# Fitting a minibinder to a bacterial ABC transporter ATP-binding protein

A surface that mixes oily and polar side chains poses a chemical problem: a binder must cover the hydrophobic parts without cutting off nearby charges and hydrogen-bonding groups from water or a partner. The site on this target, a bacterial ABC transporter ATP-binding protein, was such a surface, spread over helices, strands and loops.

Target sequence: MIEIKNLNKEINNKEILTNICFEIYKGDFVSVIGPSGSGKTTLLNILLLIIDKTSGSYNFNGKNIDEIKFDNNEVIKFRQNIGIMSSLSQLLPNINVKQNIMLPATIFEEERSKDYEKLISQLNIKKIQNNSISSLSSGEKQRVLLARALILSPLLLIADEPTANLDNNNALKIGDIMSDLNEENKTTIIIATHDDKISNKTKSILKIENGNLSKEI

Starting minibinder: SVLGELLFRLDTLPEPIRKPILETLGPLMKGEITEENIAKFLRLLRKIGLVPANDEEIERVAREIKEKAKNPKEFVRAFKKAVEEVEKRKQ

A model of the two together, with the target as the first chain:
């Protein structure tokens, strides 16, 4: 799915990422760990095409990212194949749970009723689907955010510190749900986290220290 | 589309930018589709570089969208068409 070879990123003449090499296969469940400022978010933002790499190669499903960037239709297809979730994600407060989950389907004008029913069952949120956002616990909000990230059946979920604002019990529940989604749906998942309880649920770990990759898959 | 681009980047925008966008998008997705709400949303998207329209064009586009959209699905459709026409004129 993802192939990274000799990836470098320099910002203001400082090397943020140095000679990063790794592969992600379809159905992988991978954590990216490292201290604050190590380059985790920079790496994720390059994978998301939010920022450009300085040098090296990035292939997505056998296609070079530089070729994708030259074609607006390919960029749109790329972005539809990726779900995003972070600790900064927020729900729209004026619409209910169902409307929030279905928002990407509304925007892309896609029929996702079957995907919706599967997700609310898998995430155990069926009973809250008509609730207002203000009535939800923090754990329930994160499950709704996860469902929204997955409603378009993306090939890849990228989650940047998805449990940073949760207590340990809720963080473990999100980790378990992600593990179950990976096993049941074969969804490829990449999680950036500093929480060992979350990274220990993943099948492989990539460790980044001072912009260098130092851990085997 | 502009809305698809916004959705993709929504979770990565800083809160001072993201919060006003959510507060204007929410009413539109609830069905509170007015020229004022549409124009507000367009101005916010202009501030982040997603809509290349001046004030006169924003007022015109908001009226066009309001005339065609009675619910969120119609809003999305009308919004995409109207913004695409503005983008084409700028090329």

None of these binders was made or tested; all structures and binding effects were computed.

In the starting model, binder helix 1 set E5, L7, F8, D11 and T12 against the target. Helix 2 followed the target loop from Q90 to I95, and helix 5 met target T106, I107 and E109. In each round, a script chose substitutions in the running best, which was initially the starting design.

## Round 1: E5→D

E5→D made predicted binding little different, and it was not kept. Binder E5, in helix 1, formed a salt bridge with target R79, and aspartate preserved it. The pairing seemed to tolerate an acid shorter by one methylene group.

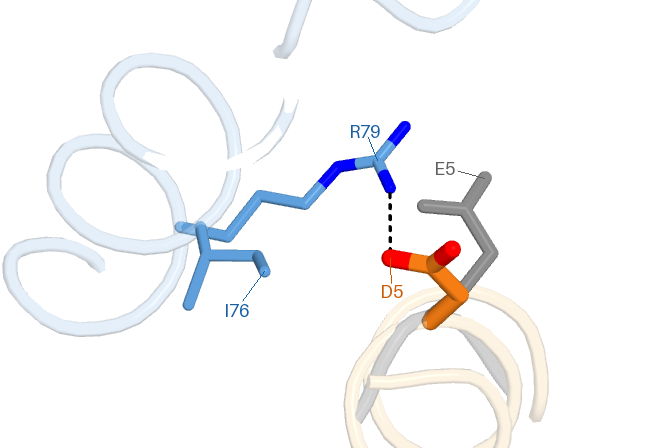
E5→D near target I76 and R79, with the old side chain gray, the new one orange and target residues blue. In every panel, a dashed line is a polar contact in that particular model; only those that persist from model to model count as bonds in the text.

## Round 2: D11→P

The D11→P variant was predicted to bind about equally well and was set aside. In helix 1, D11 had packed against and hydrogen-bonded to target S89 while forming a salt bridge with R148. Proline instead rested on target I84 and made a backbone hydrogen bond to S86, and binder L7 reached target L103. These gains may have offset the losses.

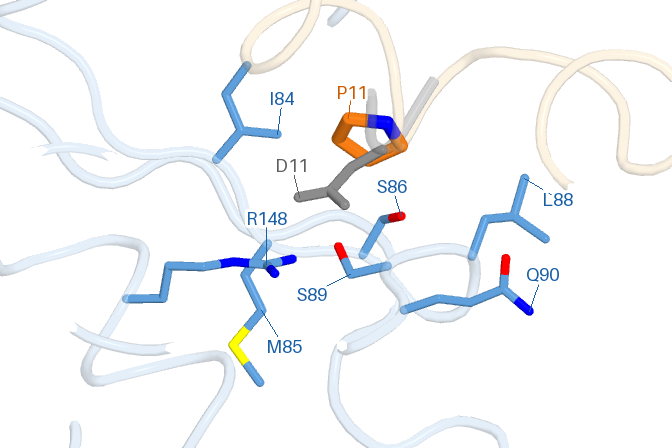
D11→P among target I84, S86, S89 and R148.

## Round 3: K80→W

K80→W was expected to leave the binder far less able to bind the target, so lysine stayed. From helix 5, K80 had donated a hydrogen bond to the backbone of target I107 and paired with E109. Tryptophan gave these up to lie against target F108. Although binder L7 and D11 gained packing elsewhere, hydrophobic contact apparently could not replace a well-placed positive charge.

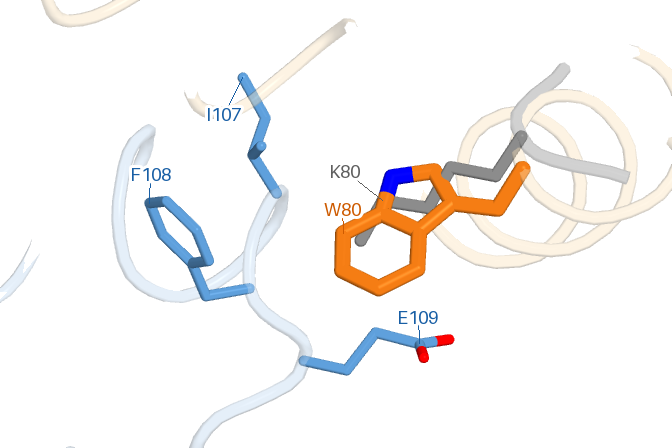
K80→W beside target I107, F108 and E109.

## Round 4: D11→R/L25→I

With D11→R/L25→I, predicted binding weakened sharply, and the pair was dropped. Arginine exchanged the aspartate's contacts with target S89 and R148 for a hydrogen bond to N45 and packing on I84. In helix 2, isoleucine kept leucine's contact with target L92. A positive charge near target R148 could have been costly, as could a β-branched residue in a helix, but neither was tried alone.

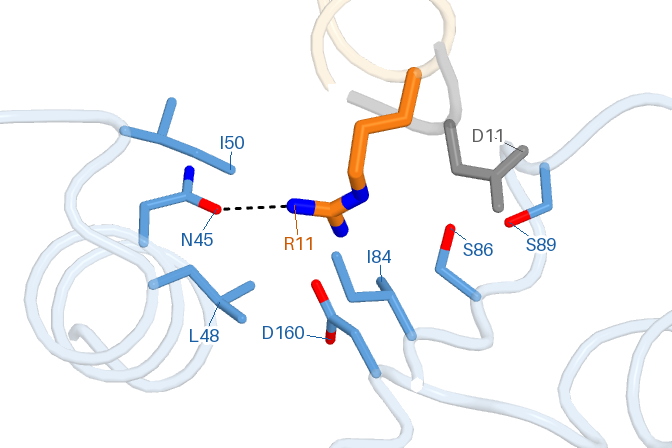
D11→R with target N45, I84, S86 and S89.

## Round 5: L3→I/P72→S

The binder with L3→I/P72→S fell far below the running best in predicted binding and was discarded. L3, in helix 1, had only grazed target I107, and P72, in helix 5, had no consistent target contact. The variant could not be placed reliably on the target, and the original contacts did not explain so large a loss.

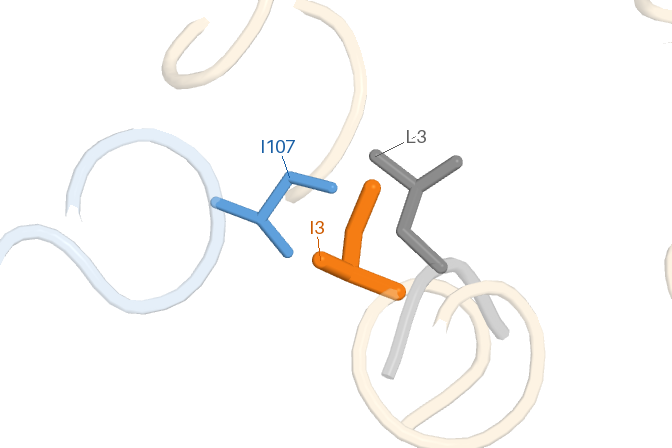
L3→I near target I107.

## Round 6: G26→H/K30→T

G26→H/K30→T appeared to impair modelled binding severely and was not kept. In helix 2, G26 had sat just within reach of target L92, N94 and I95, while K30 leaned on target I95. No dependable bound arrangement emerged for the variant. Histidine may have crowded a space that suited glycine, though threonine could also have been responsible.

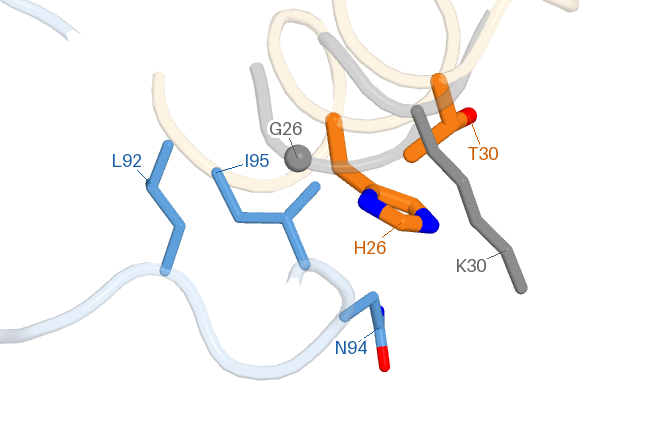
G26→H/K30→T near target L92, N94 and I95.

## Round 7: L22→W

L22→W made predicted binding weaker, so leucine remained. This helix 2 residue had packed against target Q90 and L92, and tryptophan extended the contact to P93. Meanwhile, binder D11 shifted its packing from target S89 to I84, and binder L7 reached target L103. The bulky ring may have nudged the binder into a poorer fit despite touching more of the loop.

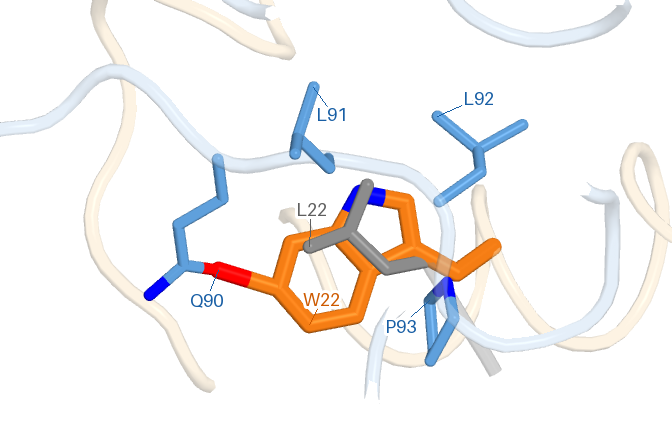
L22→W against target Q90, L91, L92 and P93.

## Round 8: L22→Q

The L22→Q variant was computed to bind about as well as the running best, which stayed unchanged. Glutamine kept the packing on target L92 but lost that on Q90, and binder L7 again met target L103. That a polar side chain was tolerated suggested position 22 did not need to be strongly hydrophobic.

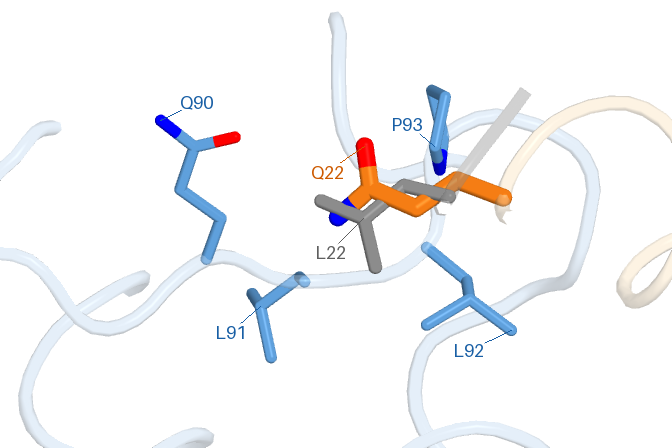
L22→Q against target Q90, L91, L92 and P93.

## Round 9: F8→Y/K30→A

F8→Y/K30→A was predicted to leave the binder better able to bind, and this variant became the running best. In helix 1, tyrosine retained phenylalanine's packing on target L48, R79 and I84 and added a hydrogen bond to the L48 backbone. In helix 2, alanine touched target N94 where lysine had touched I95. Binder L7 also gained contact with target L103. Adding a hydroxyl while preserving ring packing was a plausible benefit, but the credit belonged to the pair.

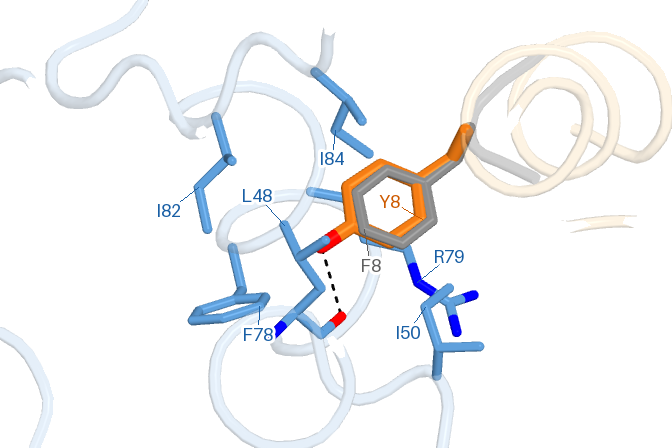
F8→Y among target L48, I50, R79, I82 and I84.

## Round 10: Y8→D/P27→R

With Y8→D/P27→R, predicted binding held roughly steady, and neither substitution was carried forward. Aspartate lost tyrosine's contacts with target L48 and I84 but formed a salt bridge with R79, which binder E5 relinquished. In helix 2, arginine only brushed target N94, where proline had packed, and binder A30 lost its packing there too. The contacts did not readily explain the tie; one substitution may have masked the other's effect.

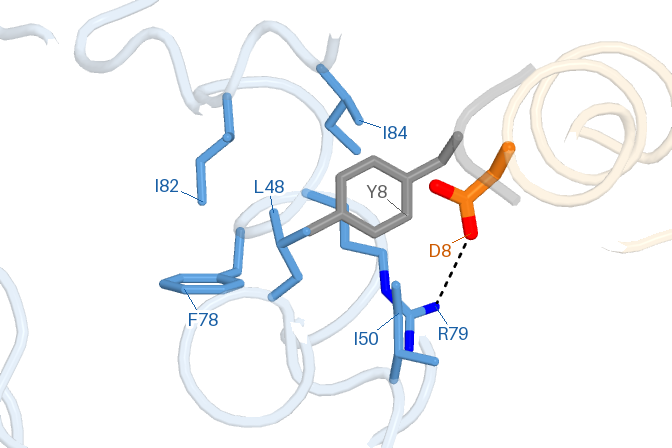
Y8→D among target L48, I50, R79 and I84.

## Round 11: E15→I/R77→K

The binder with E15→I/R77→K was predicted to underperform the running best and was dropped. E15, in helix 2, had scarcely reached target Q90, and isoleucine found no lasting contact. In helix 5, lysine still touched target E109 but lacked arginine's salt bridge. Elsewhere, binder D11 traded packing on target S89 for a bridge to R148, binder V76 gained target T106, and binder P27 lost target N94. Losing the charge pairing at position 77 was a reasonable, unproven explanation.

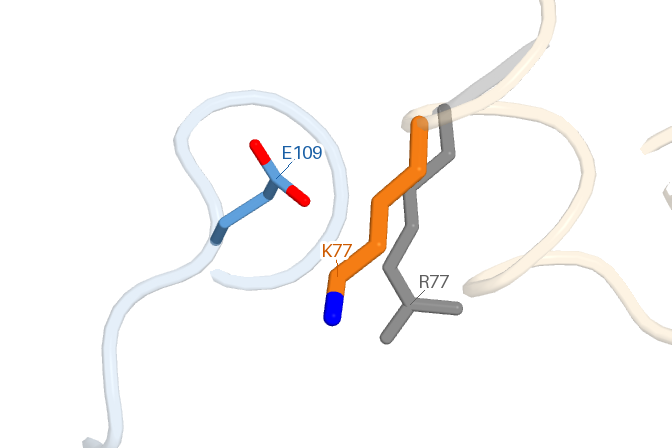
R77→K beside target E109.

## Round 12: D11→S/V76→H

D11→S/V76→H appeared to reduce computed binding greatly and was discarded. D11 had hydrogen-bonded to target S89, and V76, in helix 5, had rested on target I107. The variant's position on the target was too uncertain to read new contacts. A larger, polar histidine might have fitted poorly against isoleucine, but its effect could not be separated from serine's.

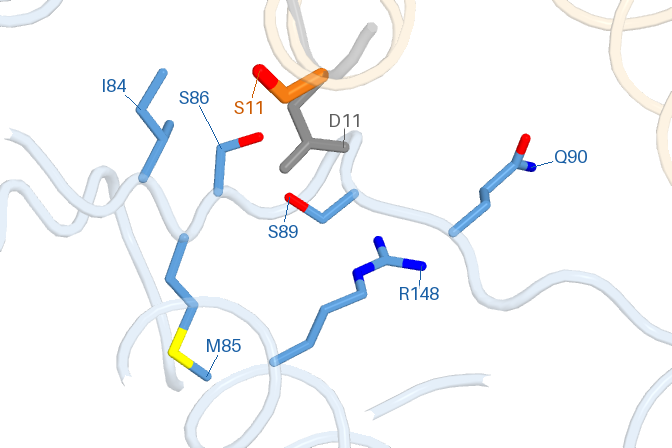
D11→S near target I84, S86, S89 and R148.

## Round 13: P27→K

P27→K made predicted binding stronger, and it joined Y8 and A30 in the running best. Proline had packed on target N94, whereas lysine hardly touched it, so direct contact did not account for the gain. Proline lacks the backbone NH used in helical hydrogen bonding, and replacing it may have relaxed helix 2. A positive charge could also have helped. Either idea would fit arginine having offset a loss at position 8 in round 10.

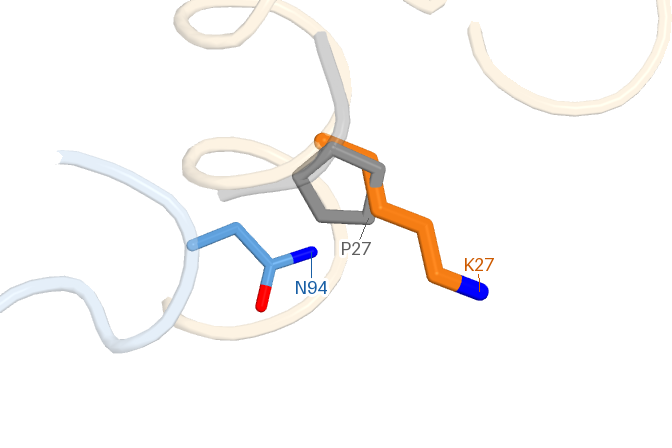
P27→K beside target N94.

## Round 14: Y8→L/D11→S

The Y8→L/D11→S variant was predicted to bind worse and was not kept. Leucine still packed on target L48, I50, R79 and I84, but lost tyrosine's contact with I82 and its hydrogen bond to the L48 backbone. Serine merely skimmed target I84, S86, L88 and S89, without aspartate's hydrogen bond. Both side chains became smaller and gave up polar contacts, so either could have contributed.

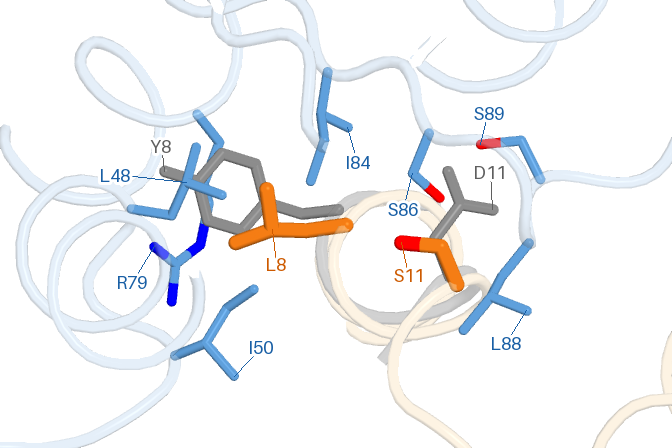
Y8→L/D11→S with target L48, I50, R79, I84 and S89.

## Round 15: E5→D/D11→P

E5→D/D11→P was expected to leave the binder about as able to bind as before, and the running best stood. D5 kept the salt bridge to target R79, while proline lost the S89 hydrogen bond and only lightly met that target loop. Binder Y8 left target L48 and I50 and redirected its hydrogen bond to the R79 backbone. The outcome echoed rounds 1 and 2 and suggested that helix 1 had more than one acceptable fit.

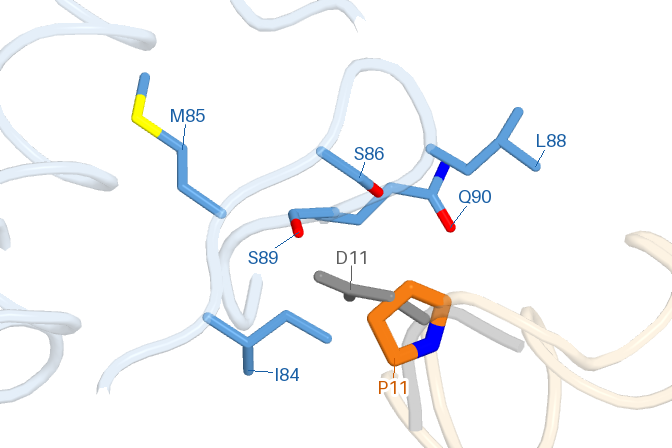
D11→P near target S86, L88 and S89.

## Round 16: E32→D

With E32→D, modelled binding stayed about level, and glutamate was retained. E32, in a binder loop, had made only glancing contact with target N94, and the shorter aspartate made none that persisted. There was probably little to lose at this edge of the interface.

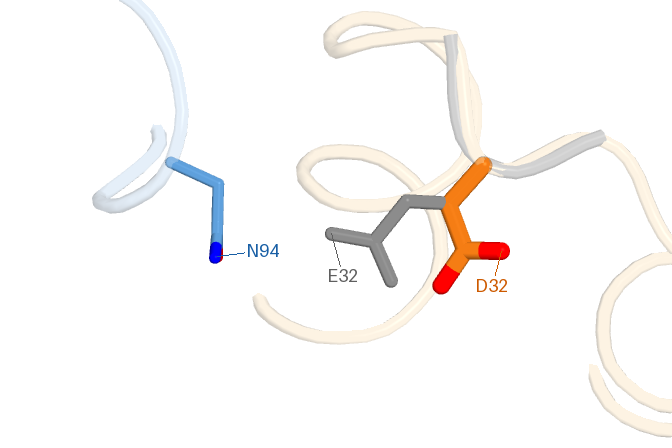
E32→D near target N94.

## Round 17: L22→F/L25→E

The binder with L22→F/L25→E trailed the running best by a wide margin in predicted binding and was rejected. Phenylalanine spread across target Q90 to P93, where leucine had packed only on Q90. Glutamate lost L25's packing on target L92, staying at the fringe of L92 and I107. Binder Y8 shifted as in round 15, and binder L7 gained target F108. A charge beside hydrophobic residues was a likely penalty, though round 7 suggested that the ring at position 22 could also have hurt.

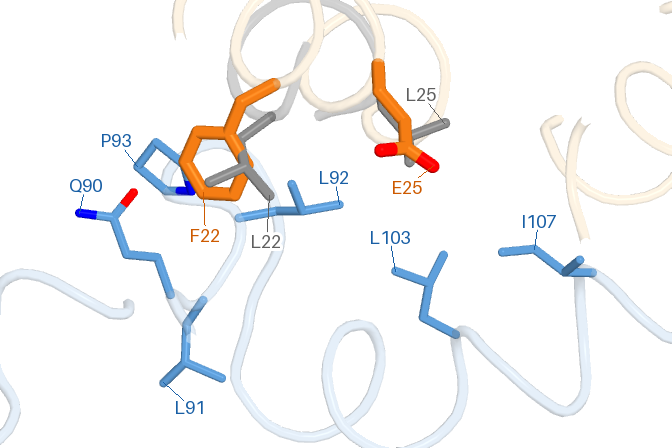
L22→F/L25→E with target Q90, L92, P93, L103 and I107.

## The final design and what the target wants

The overall best came from round 13 and carried F8→Y/P27→K/K30→A. It was predicted to bind better than the start, with a confidently modelled interface.

Final sequence: SVLGELLYRLDTLPEPIRKPILETLGKLMAGEITEENIAKFLRLLRKIGLVPANDEEIERVAREIKEKAKNPKEFVRAFKKAVEEVEKRKQ

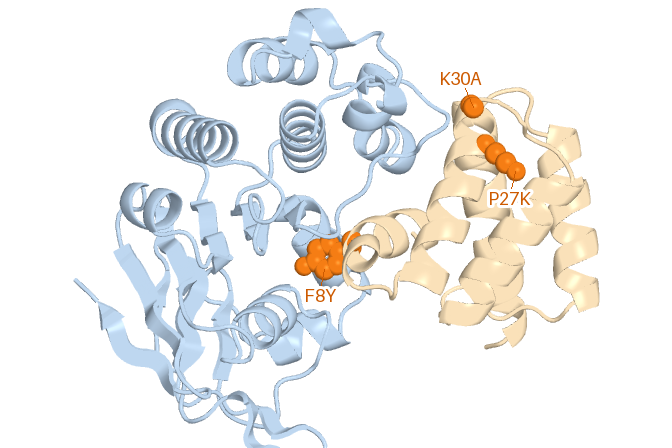
The final complex, with the target pale blue, the binder pale orange and the F8→Y/P27→K/K30→A side chains as orange spheres.

The predictions favored hydrophobic packing bordered by specific polar contacts. Binder L3, L7 and V76 gathered around target I107, binder L25 covered target L92, and binder M29 met target I95 and L103. At binder position 8, the favored design had tyrosine, introduced together with a small alanine at 30. Its ring lay among target L48, I50, R79, I82 and I84, and it hydrogen-bonded to the target backbone.

Around this packing, the models favored lysine at binder position 80, facing target E109 and the I107 backbone, and probably arginine at 77 for the same glutamate. Either acid at binder position 5 paired with target R79. Lysine was preferred to proline at binder position 27, while position 11 accepted aspartate or proline and position 22 accepted leucine or glutamine.

The clearest things to avoid were tryptophans at binder positions 80 and 22. On the weaker evidence of paired substitutions, the predictions also discouraged a charge at 25, histidine at 26 or 76, arginine or serine at 11, and the combination L3→I/P72→S. They favored keeping charge pairs and snug packing over simply reaching more of the target.